A methionine flanked by two tyrosines along one strand marks the binding site on this target, a DUF3224 domain-containing protein from Eurotiales. The binder was a nanobody, numbered here sequentially along its chain. All structures and binding effects were computed, and none were measured.

Target sequence: MALDGLNASVTSSYQMIYLPAGPDFEKDGSAVFVFTDLVESEDFEGRKGSFMTQGTGKFDATTYRVEGTFEIVPRSGKGDLGELFKEGGNGSFSSDGSNPSQVNYRFVLP

Starting nanobody: QVQLQESGGGLVQAGGSLRLSCAASGSVLSSSGMGWYRQAPGKQREFVAISDSVTTVYAGSVKGRFTISRDNAKNTVYLQMNSLEPEDTAVYYCNVLQPPYLYWGQGTQVTVSA

This is the structural model for those sequences.
Amino acid sequence: MALDGLNASVTSSYQMIYLPAGPDFEKDGSAVFVFTDLVESEDFEGRKGSFMTQGTGKFDATTYRVEGTFEIVPRSGKGDLGELFKEGGNGSFSSDGSNPSQVNYRFVLP
Amino acid sequence: QVQLQESGGGLVQAGGSLRLSCAASGSVLSSSGMGWYRQAPGKQREFVAISDSVTTVYAGSVKGRFTISRDNAKNTVYLQMNSLEPEDTAVYYCNVLQPPYLYWGQGTQVTVSA
């Protein structure tokens, strides 16, 4: 599975907490979740290797949006890509809900 | 990439039962949640039920009447719908949520006549 044009694959571990309709979510079946991702690439802007992220996210059953924020875990990676992120970073992702191939990621280096 | 194929919809009288099936193919993780939504004419698509490896959750409007189950060997999820009411008339969509991705099937029509 590739990140949005970044030529990378992601291995995820996550735990969902599904929620009823209430003050934060209009409809039953929304969720919050925690996750870790291993991101691997042969060519992430010319770099090979990996890094890991950890974060939290939510799914809104009204809009079908999936959103999350994460930190890039310092020194978690391998190769040139691991070296790029060896001091960590932050990021976010979102999807428009109706198009599973379109997930927008944003990465911020320290 | 996940592909979903629903089956089992149809016409049924109020008080009756139907069983929907949804077979998944592609890269569905065995731990991923599979579920059902529905969309009645003129209404927004709404959550019905979801099952993952640790939880099963129902919308309040169907709890006690609908049962979700899963056959991991066939990568298939089922929705047993009992005590059907005309308000249950909708297109029923199978769904897989594998954050950050959300996948849908093409839908199967369920019509409950008075």

In the starting model, the nanobody's CDR1 touched target Tyr14 and its CDR2 lay against target Tyr18. CDR3 covered a hydrophobic surface that included target Met16, Phe33, Phe59, Phe93 and Val103, while framework residues gathered around target Tyr64. Each variant was made from and compared with the reference, the best design up to that point.

## Variant 1: position 100

Changing Pro100 to Val in CDR3 made predicted affinity fall sharply. The proline had packed against target Phe93 and Val103, whereas the variant could not be placed on the target with confidence. Valine is also small and nonpolar, so proline's ring shape or its restraint on the backbone may have mattered.

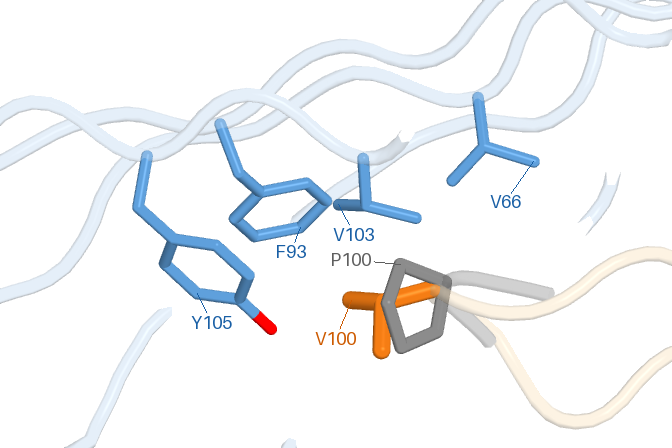
Pro100 to Val near target Phe93 and Val103, with the old side chain gray, the new one orange and target residues blue. Each close-up shows one of several predicted models, with close polar atoms joined by dashes; the discussion ignores those that don't recur across predictions.

## Variant 2: position 100

With Pro100 to Tyr, predicted affinity was lower. The tyrosine kept both of proline's partners, added a hydrogen bond to target Asp37 and bonded through its backbone to target Ser95. Elsewhere, CDR1 gained contacts with target Tyr14, and binder Arg45 stopped packing on target Tyr64. The added contacts brought no net benefit, again suggesting a structural role for proline.

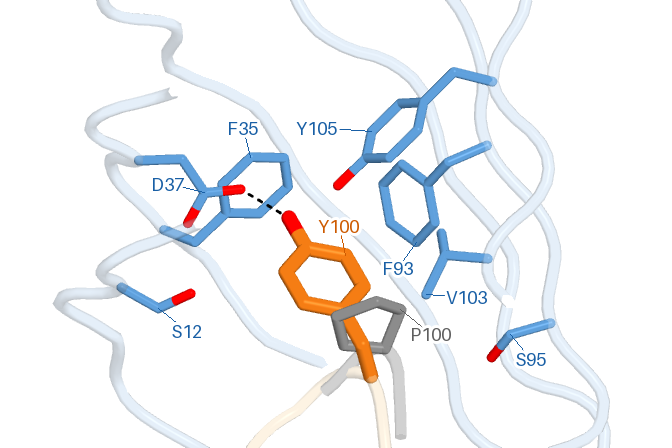
Pro100 to Tyr among target Asp37, Phe93, Ser95 and Val103.

## Variant 3: position 52

Asp52 to Asn, in CDR2, raised predicted affinity. The aspartate had only grazed target Met16 and Tyr18, but asparagine hydrogen-bonded to the Met16 backbone and packed on Tyr18. A neutral amide can donate a hydrogen bond and is easier to bury than a carboxylate, which probably suited this strand. Binder Leu29 and Ser31 also engaged target Tyr14, although Arg45 lost its packing on target Tyr64. This variant became the reference.

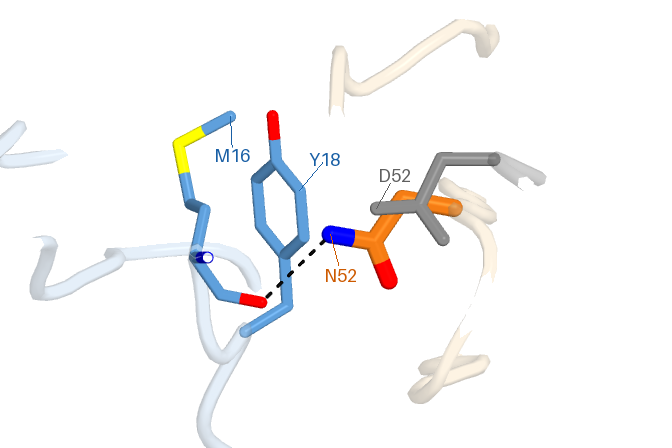
Asp52 to Asn beside target Met16 and Tyr18.

## Variant 4: positions 31, 32 and 102

Combining Ser31 to Phe, Ser32 to Thr and Leu102 to Phe gave a much lower predicted affinity. In CDR1, Phe31 packed on target Tyr14 and Gln15 but gave up serine's hydrogen bond to the Tyr14 backbone, while Thr32 preserved its position's bond to Tyr14. In CDR3, Phe102 held target Phe59 but lost Tyr64. Binder Leu29 and Leu97 also shed contacts. The aromatic rings may have been too bulky, but no edit could be blamed individually.

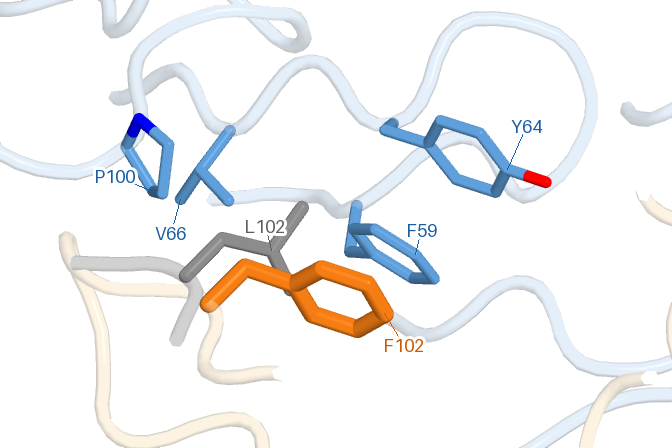
Leu102 to Phe near target Phe59, Tyr64 and Val66.

## Variant 5: position 97

Predicted affinity fell steeply when Leu97 was changed to Lys. This CDR3 leucine had rested against target Met16, Tyr18 and Phe59, and the lysine variant had no reliable modelled pose. Those hydrophobic neighbors probably offered little to compensate for burying a charge.

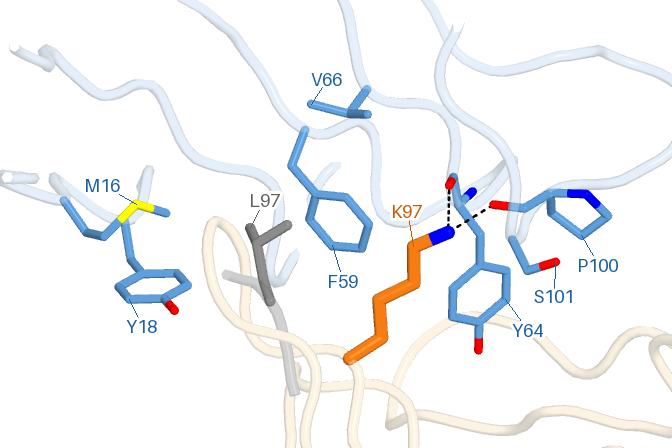
Leu97 to Lys among target Met16, Tyr18 and Phe59.

## Variant 6: position 101

Tyr101 to Glu left predicted affinity about the same. The CDR3 tyrosine had packed on target Val103, whereas glutamate only brushed Val103 and Ser101. Binder Trp104 gained a hydrogen bond to the backbone of target Gly97. The ring apparently contributed little, and the reference kept its tyrosine.

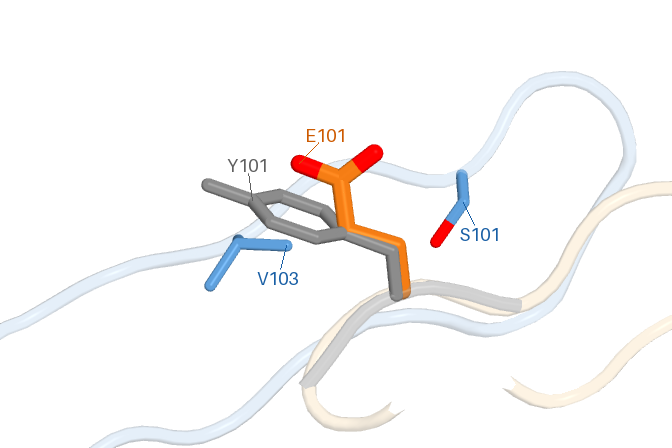
Tyr101 to Glu beside target Ser101 and Val103.

## Variant 7: positions 50, 52 and 100

Ile50 to Phe, Asn52 to Phe and Pro100 to Phe together caused a large fall in predicted affinity. Binder Ile50 and Asn52 had packed on target Tyr18, Asn52 had bonded to the target Met16 backbone, and the proline had met target Phe93 and Val103. No trustworthy pose emerged with the three rings. Crowding, the missing amide and the missing proline were all plausible causes.

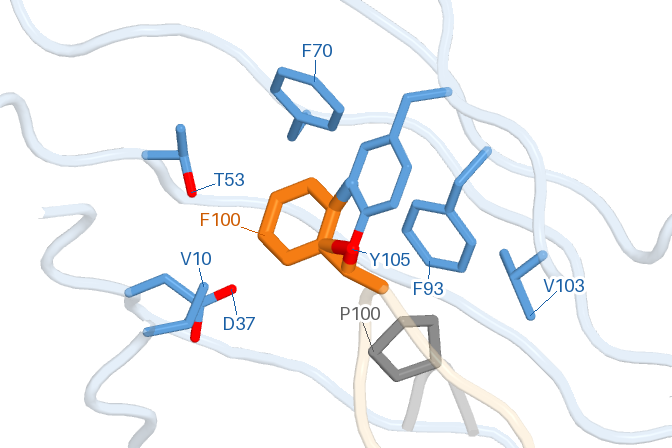
Pro100 to Phe near target Phe93, Val103 and Tyr105.

## Variant 8: position 102

After Leu102 to Ile, predicted affinity was essentially unchanged. Isoleucine stayed against target Phe59, gave up leucine's contact with target Tyr64 and formed a backbone hydrogen bond to target Ser101. The loss and gain may have balanced, and the edit was not carried forward.

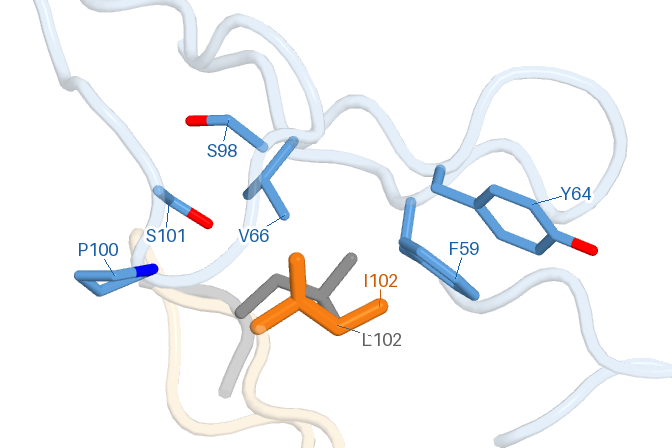
Leu102 to Ile near target Phe59, Tyr64 and Ser101.

## Variant 9: position 102

Predicted affinity rose with Leu102 to Val. Like isoleucine, valine kept target Phe59, left Tyr64 and bonded through its backbone to target Ser101. The contacts therefore did not explain why the two fared differently, though the smaller side chain may have fitted more easily. The reference now carried Asn52 and Val102.

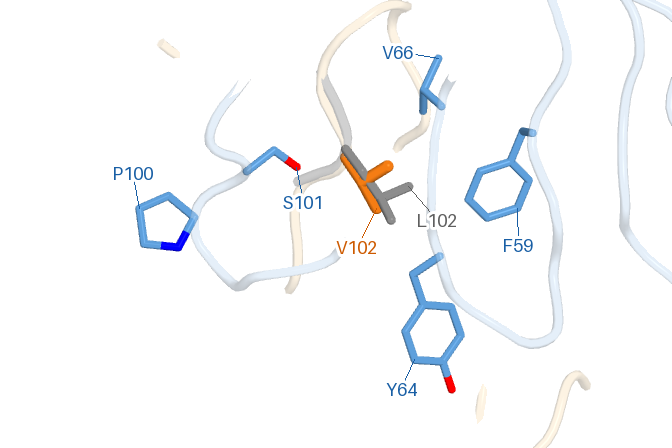
Leu102 to Val near target Phe59, Tyr64 and Ser101.

## Variant 10: positions 29, 31 and 32

For Leu29 to Asp, Ser31 to Asn and Ser32 to Gly, predicted affinity was higher. All three CDR1 positions faced target Tyr14. Asp29 replaced leucine's packing with a hydrogen bond, Asn31 retained serine's packing and its bond to the target backbone, and Gly32 bonded through its own backbone. Binder Gln44 also gained a bond to the backbone of target Thr62. A polar cradle may have suited the tyrosine, although the edits could only be credited as a group. All three entered the reference.

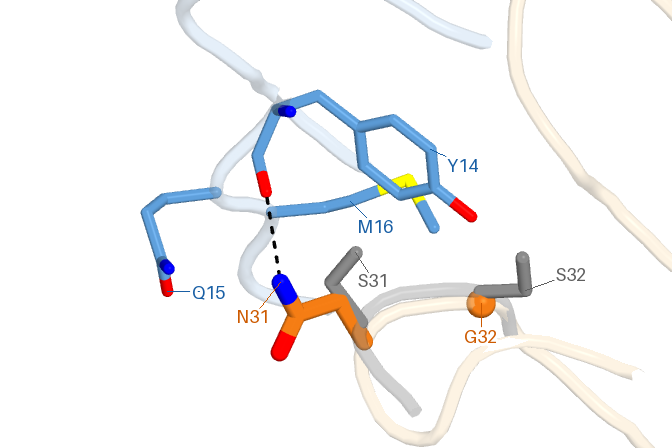
Ser31 to Asn and Ser32 to Gly beside target Tyr14, Gln15 and Met16.

## Variant 11: positions 29, 31 and 97

Predicted affinity was far lower with Asp29 to Ser, Asn31 to Tyr and Leu97 to Ser. Binder positions 29, 31 and 32 all lost their hydrogen bonds to target Tyr14, and Tyr31 instead packed on target Gln15 and paired backbones with Met16. Ser97 scarcely reached target Met16, Tyr18 and Phe59, where leucine had packed. Either the disrupted CDR1 network or the unfilled hydrophobic patch could have been responsible.

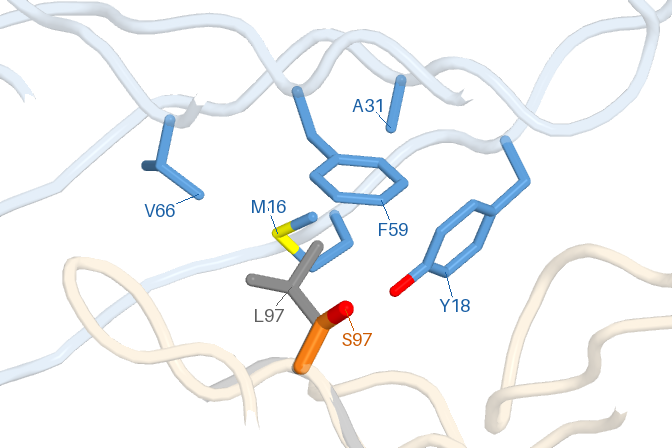
Leu97 to Ser among target Met16, Tyr18 and Phe59.

## Variant 12: position 101

Tyr101 to Phe made no appreciable difference to predicted affinity. Phenylalanine packed on target Val103 as tyrosine had, suggesting that the hydroxyl was dispensable. Binder Trp104 lost a hydrogen bond to the target Gly97 backbone that the reference had by then acquired. The edit was not kept.

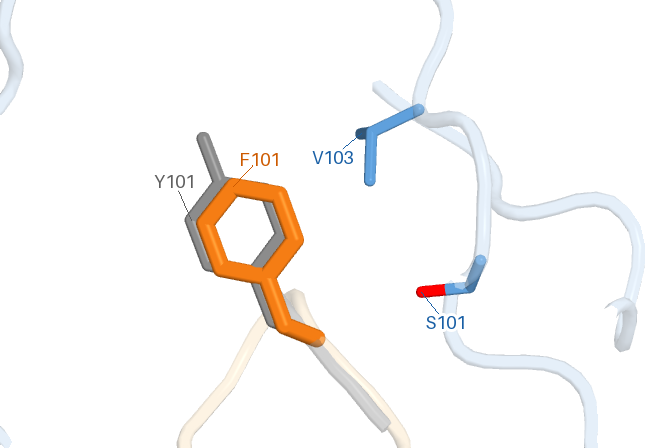
Tyr101 to Phe beside target Ser101 and Val103.

## Variant 13: position 101

Predicted affinity held steady with Tyr101 to Asn. Asparagine traded the packing on target Val103 for glancing contacts with target Met1, Ser101 and Val103, and binder Trp104 again lost its bond to target Gly97. Acidic, aromatic and amide replacements had now fared alike, implying a permissive position. The reference stayed as it was.

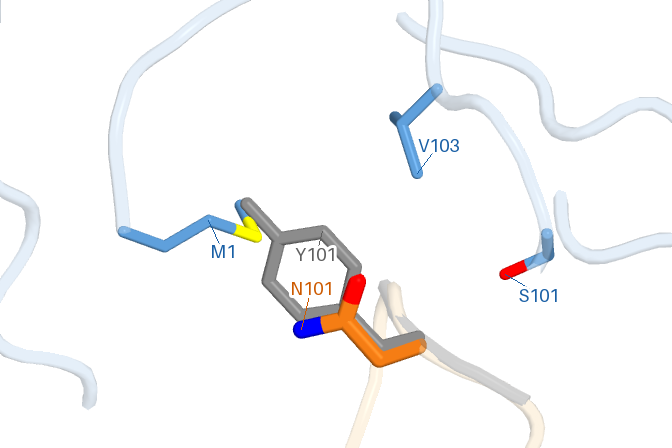
Tyr101 to Asn near target Met1, Ser101 and Val103.

## Variant 14: positions 31, 54 and 100

Asn31 to Tyr, Val54 to Phe and Pro100 to Ser lowered predicted affinity greatly. Tyr31 again left target Tyr14 for Gln15 and Met16, and binder Gly32 lost its bond to Tyr14. Position 54 in CDR2 hardly met the target with either side chain. Ser100 lost proline's packing on target Phe93 and Val103. That loss echoed the earlier proline replacements, but its share of the fall was uncertain.

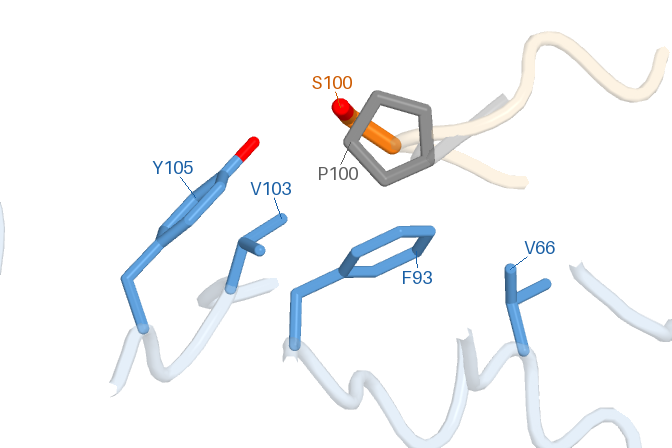
Pro100 to Ser near target Phe93, Val103 and Tyr105.

## Variant 15: positions 31, 98 and 99

With Asn31 to Met, Gln98 to Val and Pro99 to Ala, predicted affinity dropped substantially. Met31 packed on target Tyr14 and Gln15 without asparagine's hydrogen bond, and binder Gly32 also lost its bond to Tyr14. Position 98 remained marginal. Pro99 had spanned target Tyr14, Met16 and Phe33, but alanine reached only Phe33. The weakened hold on Tyr14 from both loops was a likely, though unproven, cause.

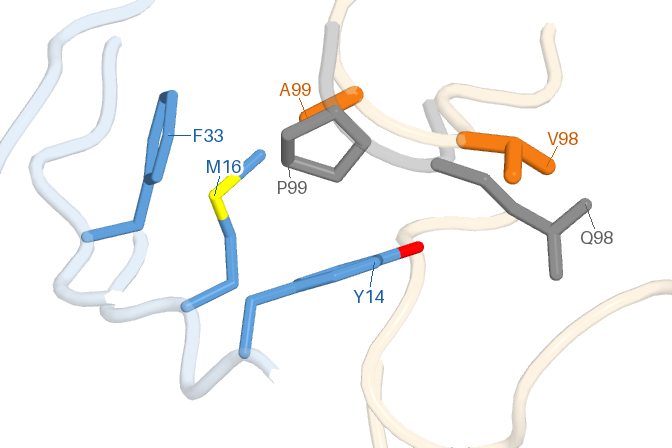
Pro99 to Ala and Gln98 to Val near target Tyr14, Met16 and Phe33.

## Variant 16: positions 57, 58 and 101

Val57 to Leu, Tyr58 to Lys and Tyr101 to Phe left predicted affinity roughly level. In CDR2, Leu57 kept target Tyr18 and Leu19 and added Pro20, while Lys58 made no stable contact where tyrosine had skimmed target Asp28. Phe101 still packed on target Val103. Binder Thr55 lost its packing on target Ile17, and Trp104 its bond to target Gly97. These changes appeared minor or offsetting, and none was carried forward.

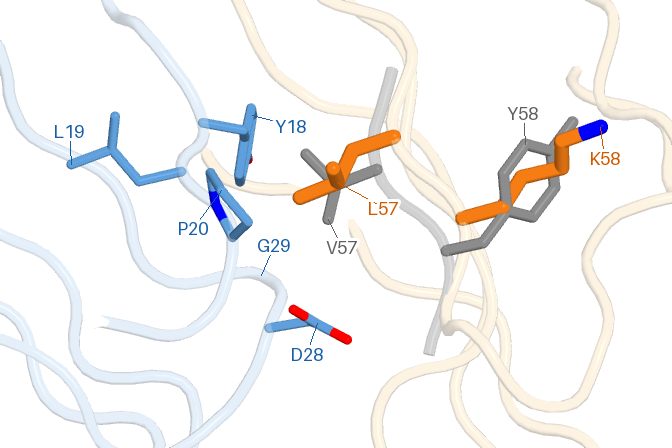
Val57 to Leu and Tyr58 to Lys near target Tyr18, Leu19, Pro20 and Asp28.

## The resulting design

The best design was variant 10, which combined Leu29 to Asp, Ser31 to Asn, Ser32 to Gly, Asp52 to Asn and Leu102 to Val. Its predicted affinity was much higher than that of the starting nanobody, and its interface was modelled with confidence.

Final nanobody: QVQLQESGGGLVQAGGSLRLSCAASGSVDSNGGMGWYRQAPGKQREFVAISNSVTTVYAGSVKGRFTISRDNAKNTVYLQMNSLEPEDTAVYYCNVLQPPYVYWGQGTQVTVSA

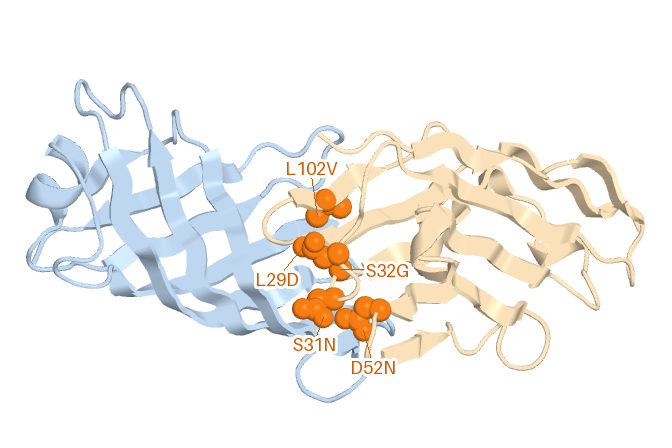
The whole final complex, with the target pale blue, the binder pale orange and the side chains that differ from the start as orange spheres.

The predictions favored polar partners along the target strand from Tyr14 to Tyr18: binder Asp29, Asn31 and Gly32 as a set around Tyr14, and a neutral amide at binder position 52 for the Met16 backbone. In CDR3 they favored compact nonpolar residues, with Leu97 against target Met16, Tyr18 and Phe59, Pro100 against target Phe93 and Val103, and Val102 against target Phe59. Binder Pro99 also appeared worth keeping, although it was never changed alone. Framework Tyr37, Arg45 and Trp104 packed on target Tyr64 but went untested.

Binder position 101 tolerated varied chemistry, and positions 57 and 58 seemed to allow some change. The predictions argued against a charged residue at binder position 97 and against replacing Pro100. Less certainly, because those edits came in groups, they also disfavored serine at 97 and bulky side chains at 31, 50, 52 and 102.